# Nanobody design against a DUF1491 domain-containing protein

The target is a DUF1491 domain-containing protein from Hyphomicrobiales.

Target sequence: MRLKAGIWVSAYLRRCAVEGAYATLRRRGAEEAGAIFVVIDCLDGRQALFGPAPQSEISDDGIDRLWTRMHAEDWLDGLAVSTRLQREMAFDPDIWIVDVEDRAGRNFLDLAPGA

Starting nanobody, numbered sequentially along the chain: QVQLVESGGGSVQPGESLRLSCQASGRTLSDMYMAWYRQAPGKQRELVARIRINGYASYGDSAWGRFTISRDNTRNTVYLQMTSLNVEDTAVYYCNGLVGLTDLGNDFEDYWGRGTQVTVSS

Here is the predicted structure of the unmutated complex.
């Protein structure tokens, strides 16, 4: 039903490239079910960390995954993002991490309501 | 002090269902990462399911499609709903909780329950 994590990541990297953002895979996780984290880097000291929203059972428009900002602040510095990711990796060694560089801070993600 | 107490284990026949509970005391679950692990005789302890603070769940290979982890922060309890049980699911099931000691550090306290036995036999 849901795309394998590795396939989703590959598609996401291509989507970012089409939009003119530079995206790279920092960490490969579990191919099928690894949770995916995305770091948006504005290249001016601002970053944001997005992670998976609680699972939705149904998507009428074919959206497989929804995302939420993993912090209350709009932006974090790189140390704060790195610290959060270290916590996530300690809890779950199977996670994927994708970095996206975009000066406008675009995330190209389908955000959960209230995100 | 934080304590995790599992319940709901028992003996069932193949194909049946069980629901495990893990009740936390001494701390609210709302800021804890929670997981279920299991250990069968002679095997290493393996992940069954994880649930993040925001409710996002992930599963080990053996549980995928059959088990569901959930949390109820108002009852300070984490659940594992197990369906379509088979003999390979026989194990002691452990509740695990991780708490960050500070928002800025990666210091964690790691808490385990004593486990609850699940036995699946015909």
């Amino acid at each position: 039903m849901r795309l394998k994590a590795g396939i989703w990541v590959s598609a996401y990297l291509r989507r970012c490239a089409v939009e003119g953002a530079y995206a790279t895979l920092r960490r490969r996780g579990a191919e099928e079910a690894g949770a995916i984290f995305v770091v948006i880097d504005c290249l001016d000291g601002r970053q944001a960390l997005f992670g998976p929203a609680p699972q939705s059972e149904i998507s009428d428009d074919g959206i497989d995954r929804l995302w939420t900002r993993m912090h209350a602040e709009d932006w974090l510095d790189g140390l704060a993002v790195s610290t959060r990711l270290q916590r996530e990796m300690a809890f779950d060694p199977d996670i994927w991490i994708v970095d996206v560089e975009d000066r406008a801070g675009r995330n190209f993600l389908d955000l959960a309501p209230g995100a | 002090q934080v304590q995790l107490v599992e319940s709901g284990g028992g003996s069932v026949q193949p194909g049946e269902s069980l629901r495990l509970s893990c009740q936390a005391s001494g701390r609210t679950l709302s800021d804890m990462y929670m997981a279920w692990y299991r250990q069968a005789p002679g095997k290493q302890r393996e992940l069954v399911a994880r649930i993040r603070i925001n409710g996002y769940a992930s599963y080990g290979d053996s549980a995928w499609g059959r088990f569901t982890i959930s949390r109820d922060n108002t009852r300070n309890t984490v659940y594992l709903q197990m369906t379509s049980l088979n003999v390979e699911d026989t194990a002691v099931y452990y509740c695990n909780g991780l708490v960050g000691l500070t928002d800025l550090g990666n210091d964690f306290e790691d808490y385990w329950g004593r486990g609850t036995q699940v036995t699946v036999s015909s």

All structures and binding effects here come from computed models of the complex, not from measurements.

## CDR1, CDR2 and the patch around target F91

The first mutant, Y33F in CDR1, shows a large predicted loss against the starting design, which is the initial reference. Binder Y33 lies against target E88 and F91 and hydrogen-bonds to E88. Phenylalanine keeps the ring but lacks the hydroxyl, and the complex can no longer be modelled reliably, which suggests that the hydrogen bond matters.

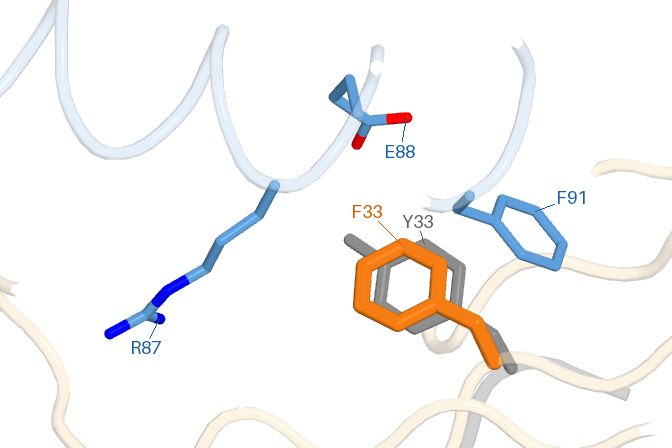
Y33F beside target R87, E88 and F91, with the old side chain in gray, the new one in orange and target residues in blue. In every panel, a dashed line is a polar contact in that particular model; the text goes by what most predictions agree on, which may be fewer bonds.

Combining R52W, N54S and S58T in CDR2 with T102G in CDR3 is predicted to be strongly deleterious. In the reference, binder R52 forms salt bridges with target E88 and D92, while binder N54 and T102 hydrogen-bond to target P52 and R87, respectively. The mutant's placement is uncertain. Losing a positive charge beside acidic residues is a plausible cause, though no mutation is isolated.

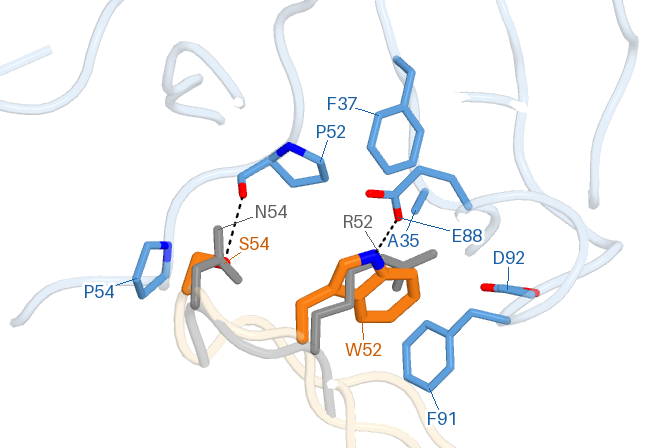
R52W and N54S near target F37, P52, P54, E88, F91 and D92.

With Y33V and the CDR2 mutation R50S, predicted binding is greatly reduced. Binder R50 pairs with target D92 and D94 and hydrogen-bonds to the backbone of target F91. No dependable binding mode emerges, perhaps because valine and serine are too short to replace the original polar contacts.

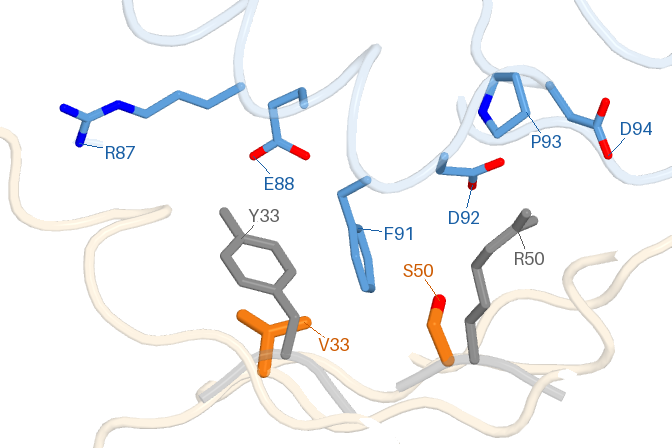
R50S and Y33V facing target E88, F91, D92 and D94.

The CDR2 pair R50K and Y56N comes out far behind in the prediction. Lysine keeps the charge but not arginine's hydrogen-bonding geometry, and asparagine removes a ring that covers target A35 and P52 through Q55. Either change could explain why the model finds no convincing fit.

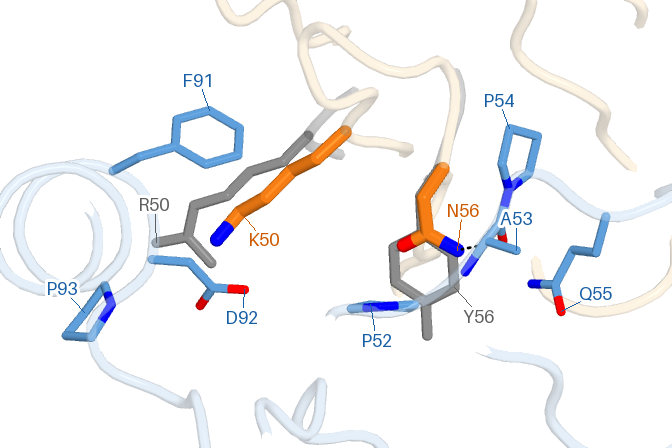
Y56N and R50K with target P52 through Q55, F91 and D92.

## Around the rim: target Q55 and the R87 helix

A57Y in CDR2, together with G105S, N106P and F108L in CDR3, gives a predicted gain. Binder Y57 keeps the backbone hydrogen bond to target Q55 and now also rests against that residue. Binder position 105 loses its backbone bond to target R87, and L108 only grazes target R87 and A90, where phenylalanine sat closely. P106 has no lasting contact but may stiffen the loop. The contributions cannot be separated, and all four mutations enter the reference.

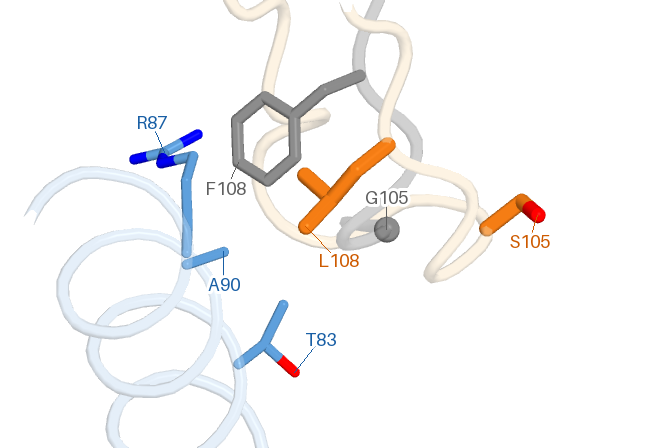
F108L and G105S beside target T83, R87 and A90.

M34V in CDR1 is predicted to be beneficial and is carried forward. Methionine and valine both make only marginal contact with target F91, so the contacts do not explain the gain.

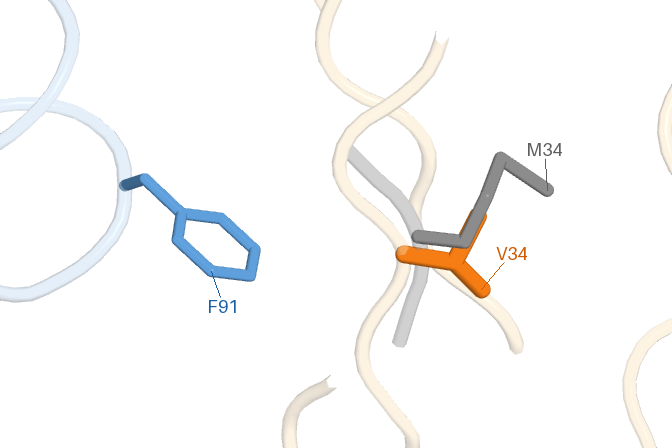
M34V near target F91.

L101P in CDR3 leaves predicted binding essentially unchanged. Proline meets the same helical residues as leucine, target T83, Q86 and R87, and binder L108 settles against target A90. This surface seems to accept either nonpolar side chain. The reference keeps L101.

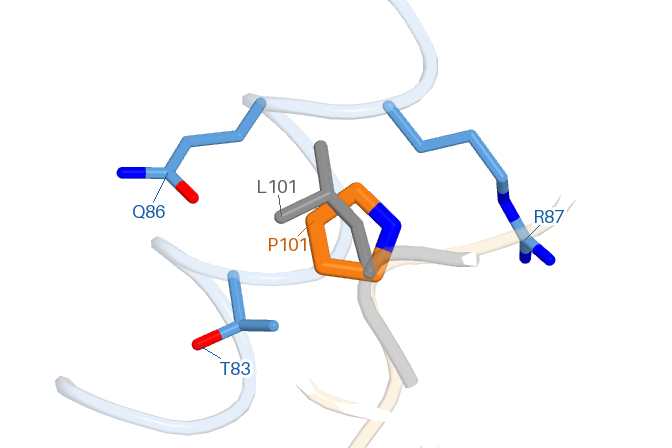
L101P alongside target T83, Q86 and R87.

## Side chains surrounding target E88, F91 and D92

A mutant carrying R52T, Y57A, G100F and L101P suffers a large predicted loss. Threonine cannot form binder R52's salt bridges, alanine removes the ring beside target Q55, and phenylalanine adds bulk near target R87. No trustworthy complex results. Since L101P is neutral alone, suspicion falls on the other mutations or on their combination.

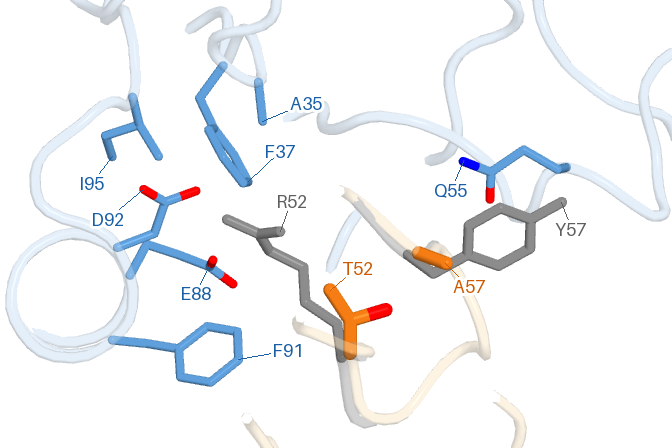
R52T and Y57A laid onto the earlier design's pose, with target F37, Q55, E88, F91 and D92.

Y33R with Y57E is predicted to be highly deleterious. The reference's Y33 contacts target R87, E88 and F91, and its Y57 contacts target Q55. Both rings give way to charged side chains, and the binding mode becomes uncertain. Arginine could in principle pair with target E88, but it might also be repelled by neighbouring R87.

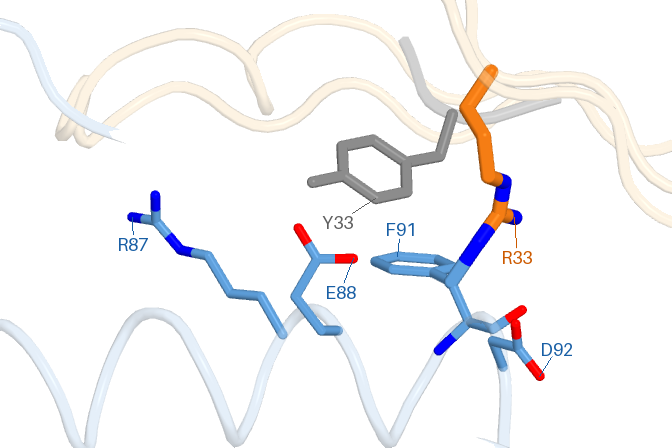
Y33R among target R87, E88, F91 and D92.

R52P alone sharply reduces predicted binding. Proline can reproduce neither the salt bridges to target E88 and D92 nor arginine's long reach to target F37 and F91, and it may distort CDR2. The nanobody has no well-defined placement, which marks position 52 as sensitive in its own right.

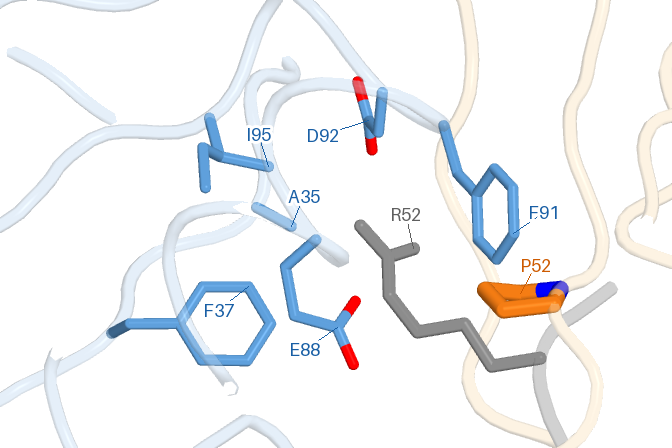
R52P with target F37, E88, F91 and D92.

G55H in CDR2 plus L98W in CDR3 falls far behind in the prediction. Binder L98 sits against target F91, while G55 only skims target P54 and Q55. Tryptophan may be too large for its site, or the CDR2 turn may need glycine. Without a reliable model of the mutant, both remain conjecture.

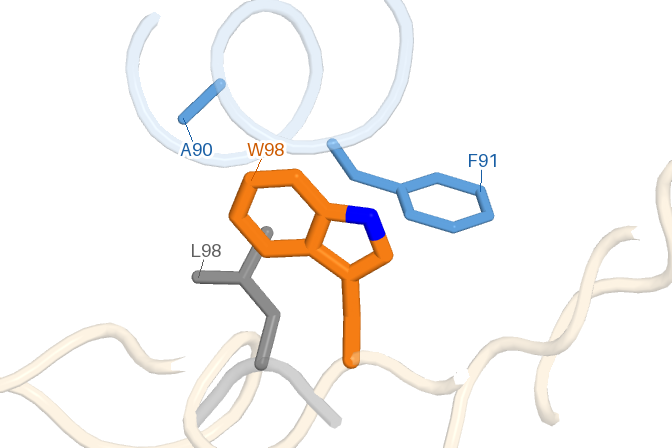
L98W next to target A90 and F91.

## CDR3 at target R87, and the adjacent acidic patch

I53P in CDR2 plus G100P in CDR3 comes out ahead in the prediction and becomes the reference. Binder P53 makes no persistent contact, whereas P100 presses against target R87, which now hydrogen-bonds to the backbone of binder T102, D103 and S105. In exchange, binder Y33 loses its contact with R87, and L101 withdraws from target Q86 and R87. Proline may hold CDR3 in a shape that presents carbonyls to the arginine, although neither mutation is tested alone.

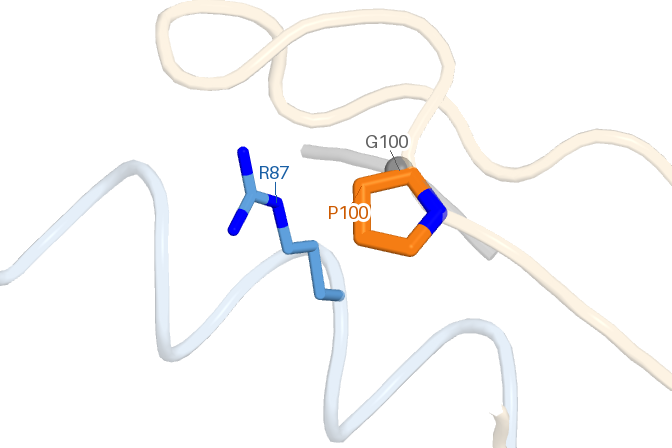
G100P beside target R87.

Y33A with D103E in CDR3 brings a large predicted loss. Binder A33 still touches target F91 but no longer reaches E88, and binder R50 and R52 lose their packing against F91. New contacts from binder P106 and L108 do not compensate. E103 keeps the backbone bond to target R87, so the missing tyrosine is the likelier cause, in line with Y33F.

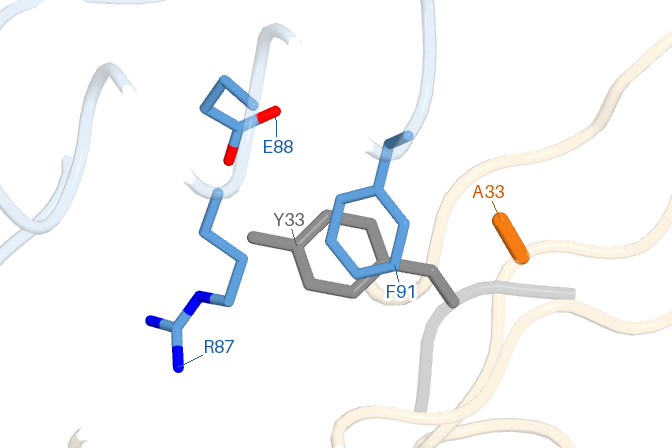
Y33A facing target R87, E88 and F91.

Predicted binding drops steeply with R50S and T102V. Binder S50 remains against target F91 but loses both the hydrogen bond to its backbone and the salt bridge to target D92. Binder V102 preserves the backbone bond to target R87, which points to the loss of R50 as the probable cause.

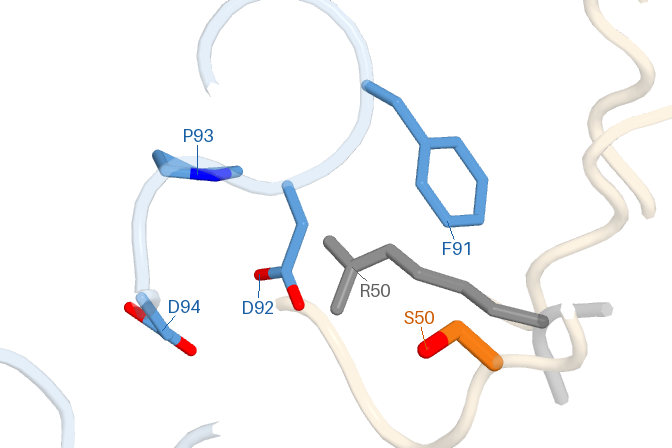
R50S near target F91, D92, P93 and D94.

The CDR3 pair T102S and L104D improves predicted binding, and both mutations join the reference. Binder S102 keeps the backbone bond to target R87, and Y33 regains contact with that arginine. Binder D104, like leucine before it, only brushes target T83 and R87. A negative charge near R87 may help, but no salt bridge appears and the effect of T102S is not separated out.

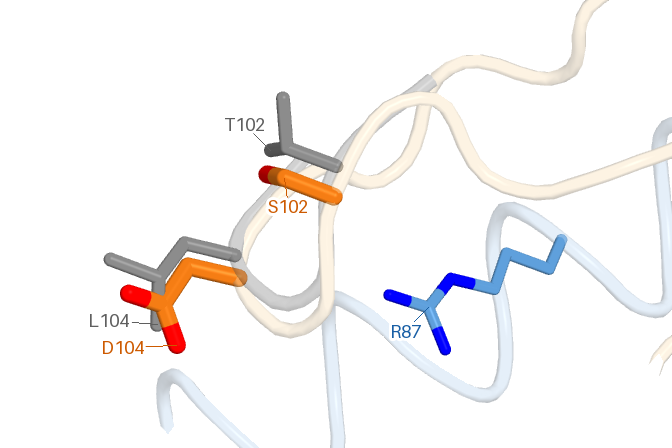
T102S and L104D around target R87.

## CDR2 along target P52 to Q55, and the CDR3 tip

Y57F is predicted to be neutral, so the reference retains tyrosine. Phenylalanine maintains both the backbone hydrogen bond and the close contact with target Q55, although binder Y33 slips away from target R87. Unlike at position 33, the hydroxyl here appears dispensable.

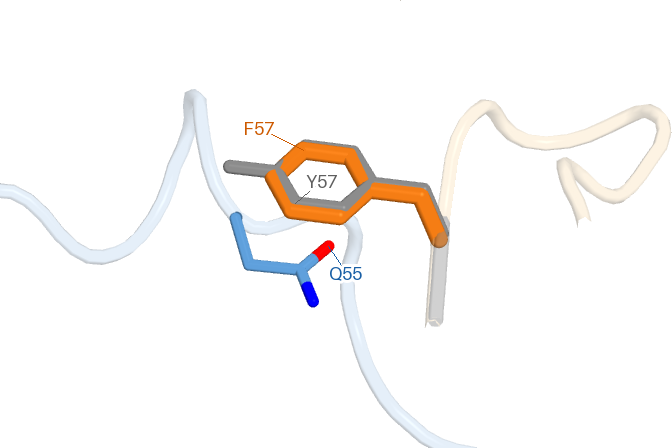
Y57F beside target Q55.

R52H with Y56S ends up far behind in the prediction. Binder H52 touches target M70, E88 and F91 and hydrogen-bonds to E88, but the salt bridges to E88 and D92 are gone. Binder S56 keeps contact with target P52 and loses Q55. A shorter, mostly uncharged histidine probably suits the acidic patch poorly, and losing the tyrosine ring may add to the cost.

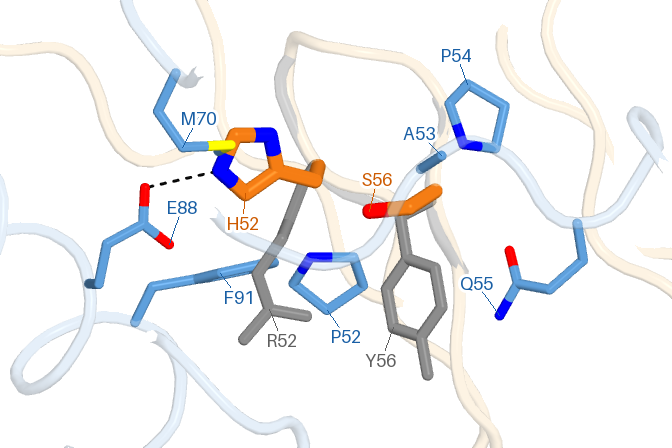
R52H and Y56S with target P52, Q55, M70, E88 and F91.

D104E makes no appreciable difference to predicted binding and is not adopted. Both acidic side chains stay at the fringe of target T83 and R87, so the extra length seems to offer nothing.

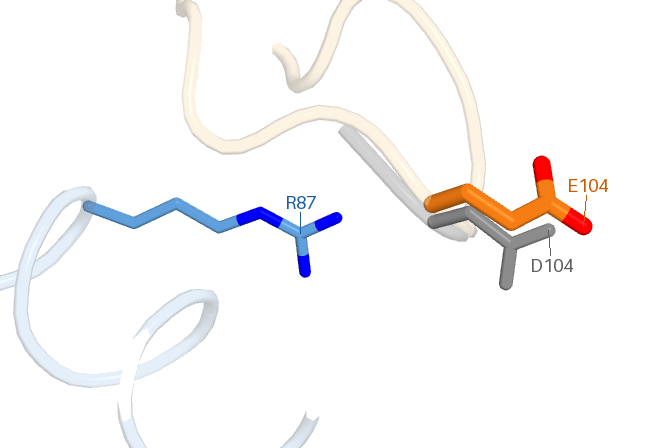
D104E near target R87.

## The complete interface

The best design carries M34V, I53P, A57Y, G100P, T102S, L104D, G105S, N106P and F108L. It shows a large predicted gain over the start, and its interface is modelled with confidence.

Final sequence: QVQLVESGGGSVQPGESLRLSCQASGRTLSDMYVAWYRQAPGKQRELVARIRPNGYYSYGDSAWGRFTISRDNTRNTVYLQMTSLNVEDTAVYYCNGLVPLSDDSPDLEDYWGRGTQVTVSS

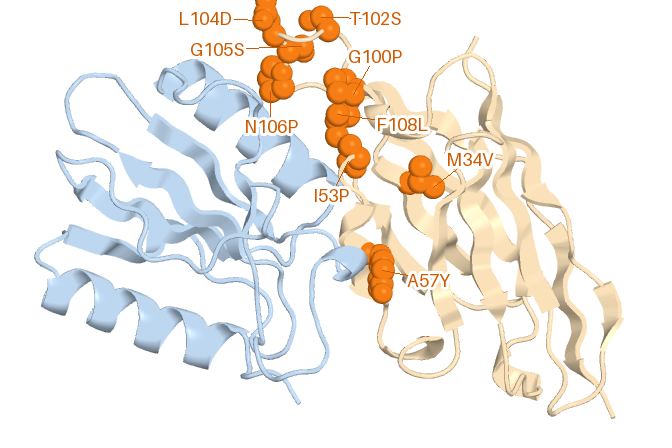
The whole final complex, with the target in pale blue, the binder in pale orange and side chains that differ from the start as orange spheres.

The predictions favor a binder that surrounds target F91 while satisfying the acids on either side. That means tyrosine at binder position 33 to hydrogen-bond to target E88, arginine at 52 to bridge E88 and D92, and arginine at 50 to engage D92 and the F91 backbone. Single mutations support the importance of binder Y33 and R52, whereas the case for R50, and for leucine at 98, rests on combined mutants.

At the edges, the favored design places aromatic rings at binder positions 56 and 57 against the target loop bearing Q55, with tyrosine or phenylalanine serving equally at 57. In CDR3, P100 and L108 flank target R87, the backbone at 102, 103 and 105 hydrogen-bonds to it, and P106 meets target T83 and Q86. Loop shape probably matters more here than any one polar side chain, and either acidic residue fits at 104.

The predictions argue against removing the hydroxyl or ring of binder Y33 and against replacing R50 or R52, where even mutants with lysine or histidine fare badly. Less certainly, they also disfavor shrinking Y56 or adding bulk at binder positions 55 and 98.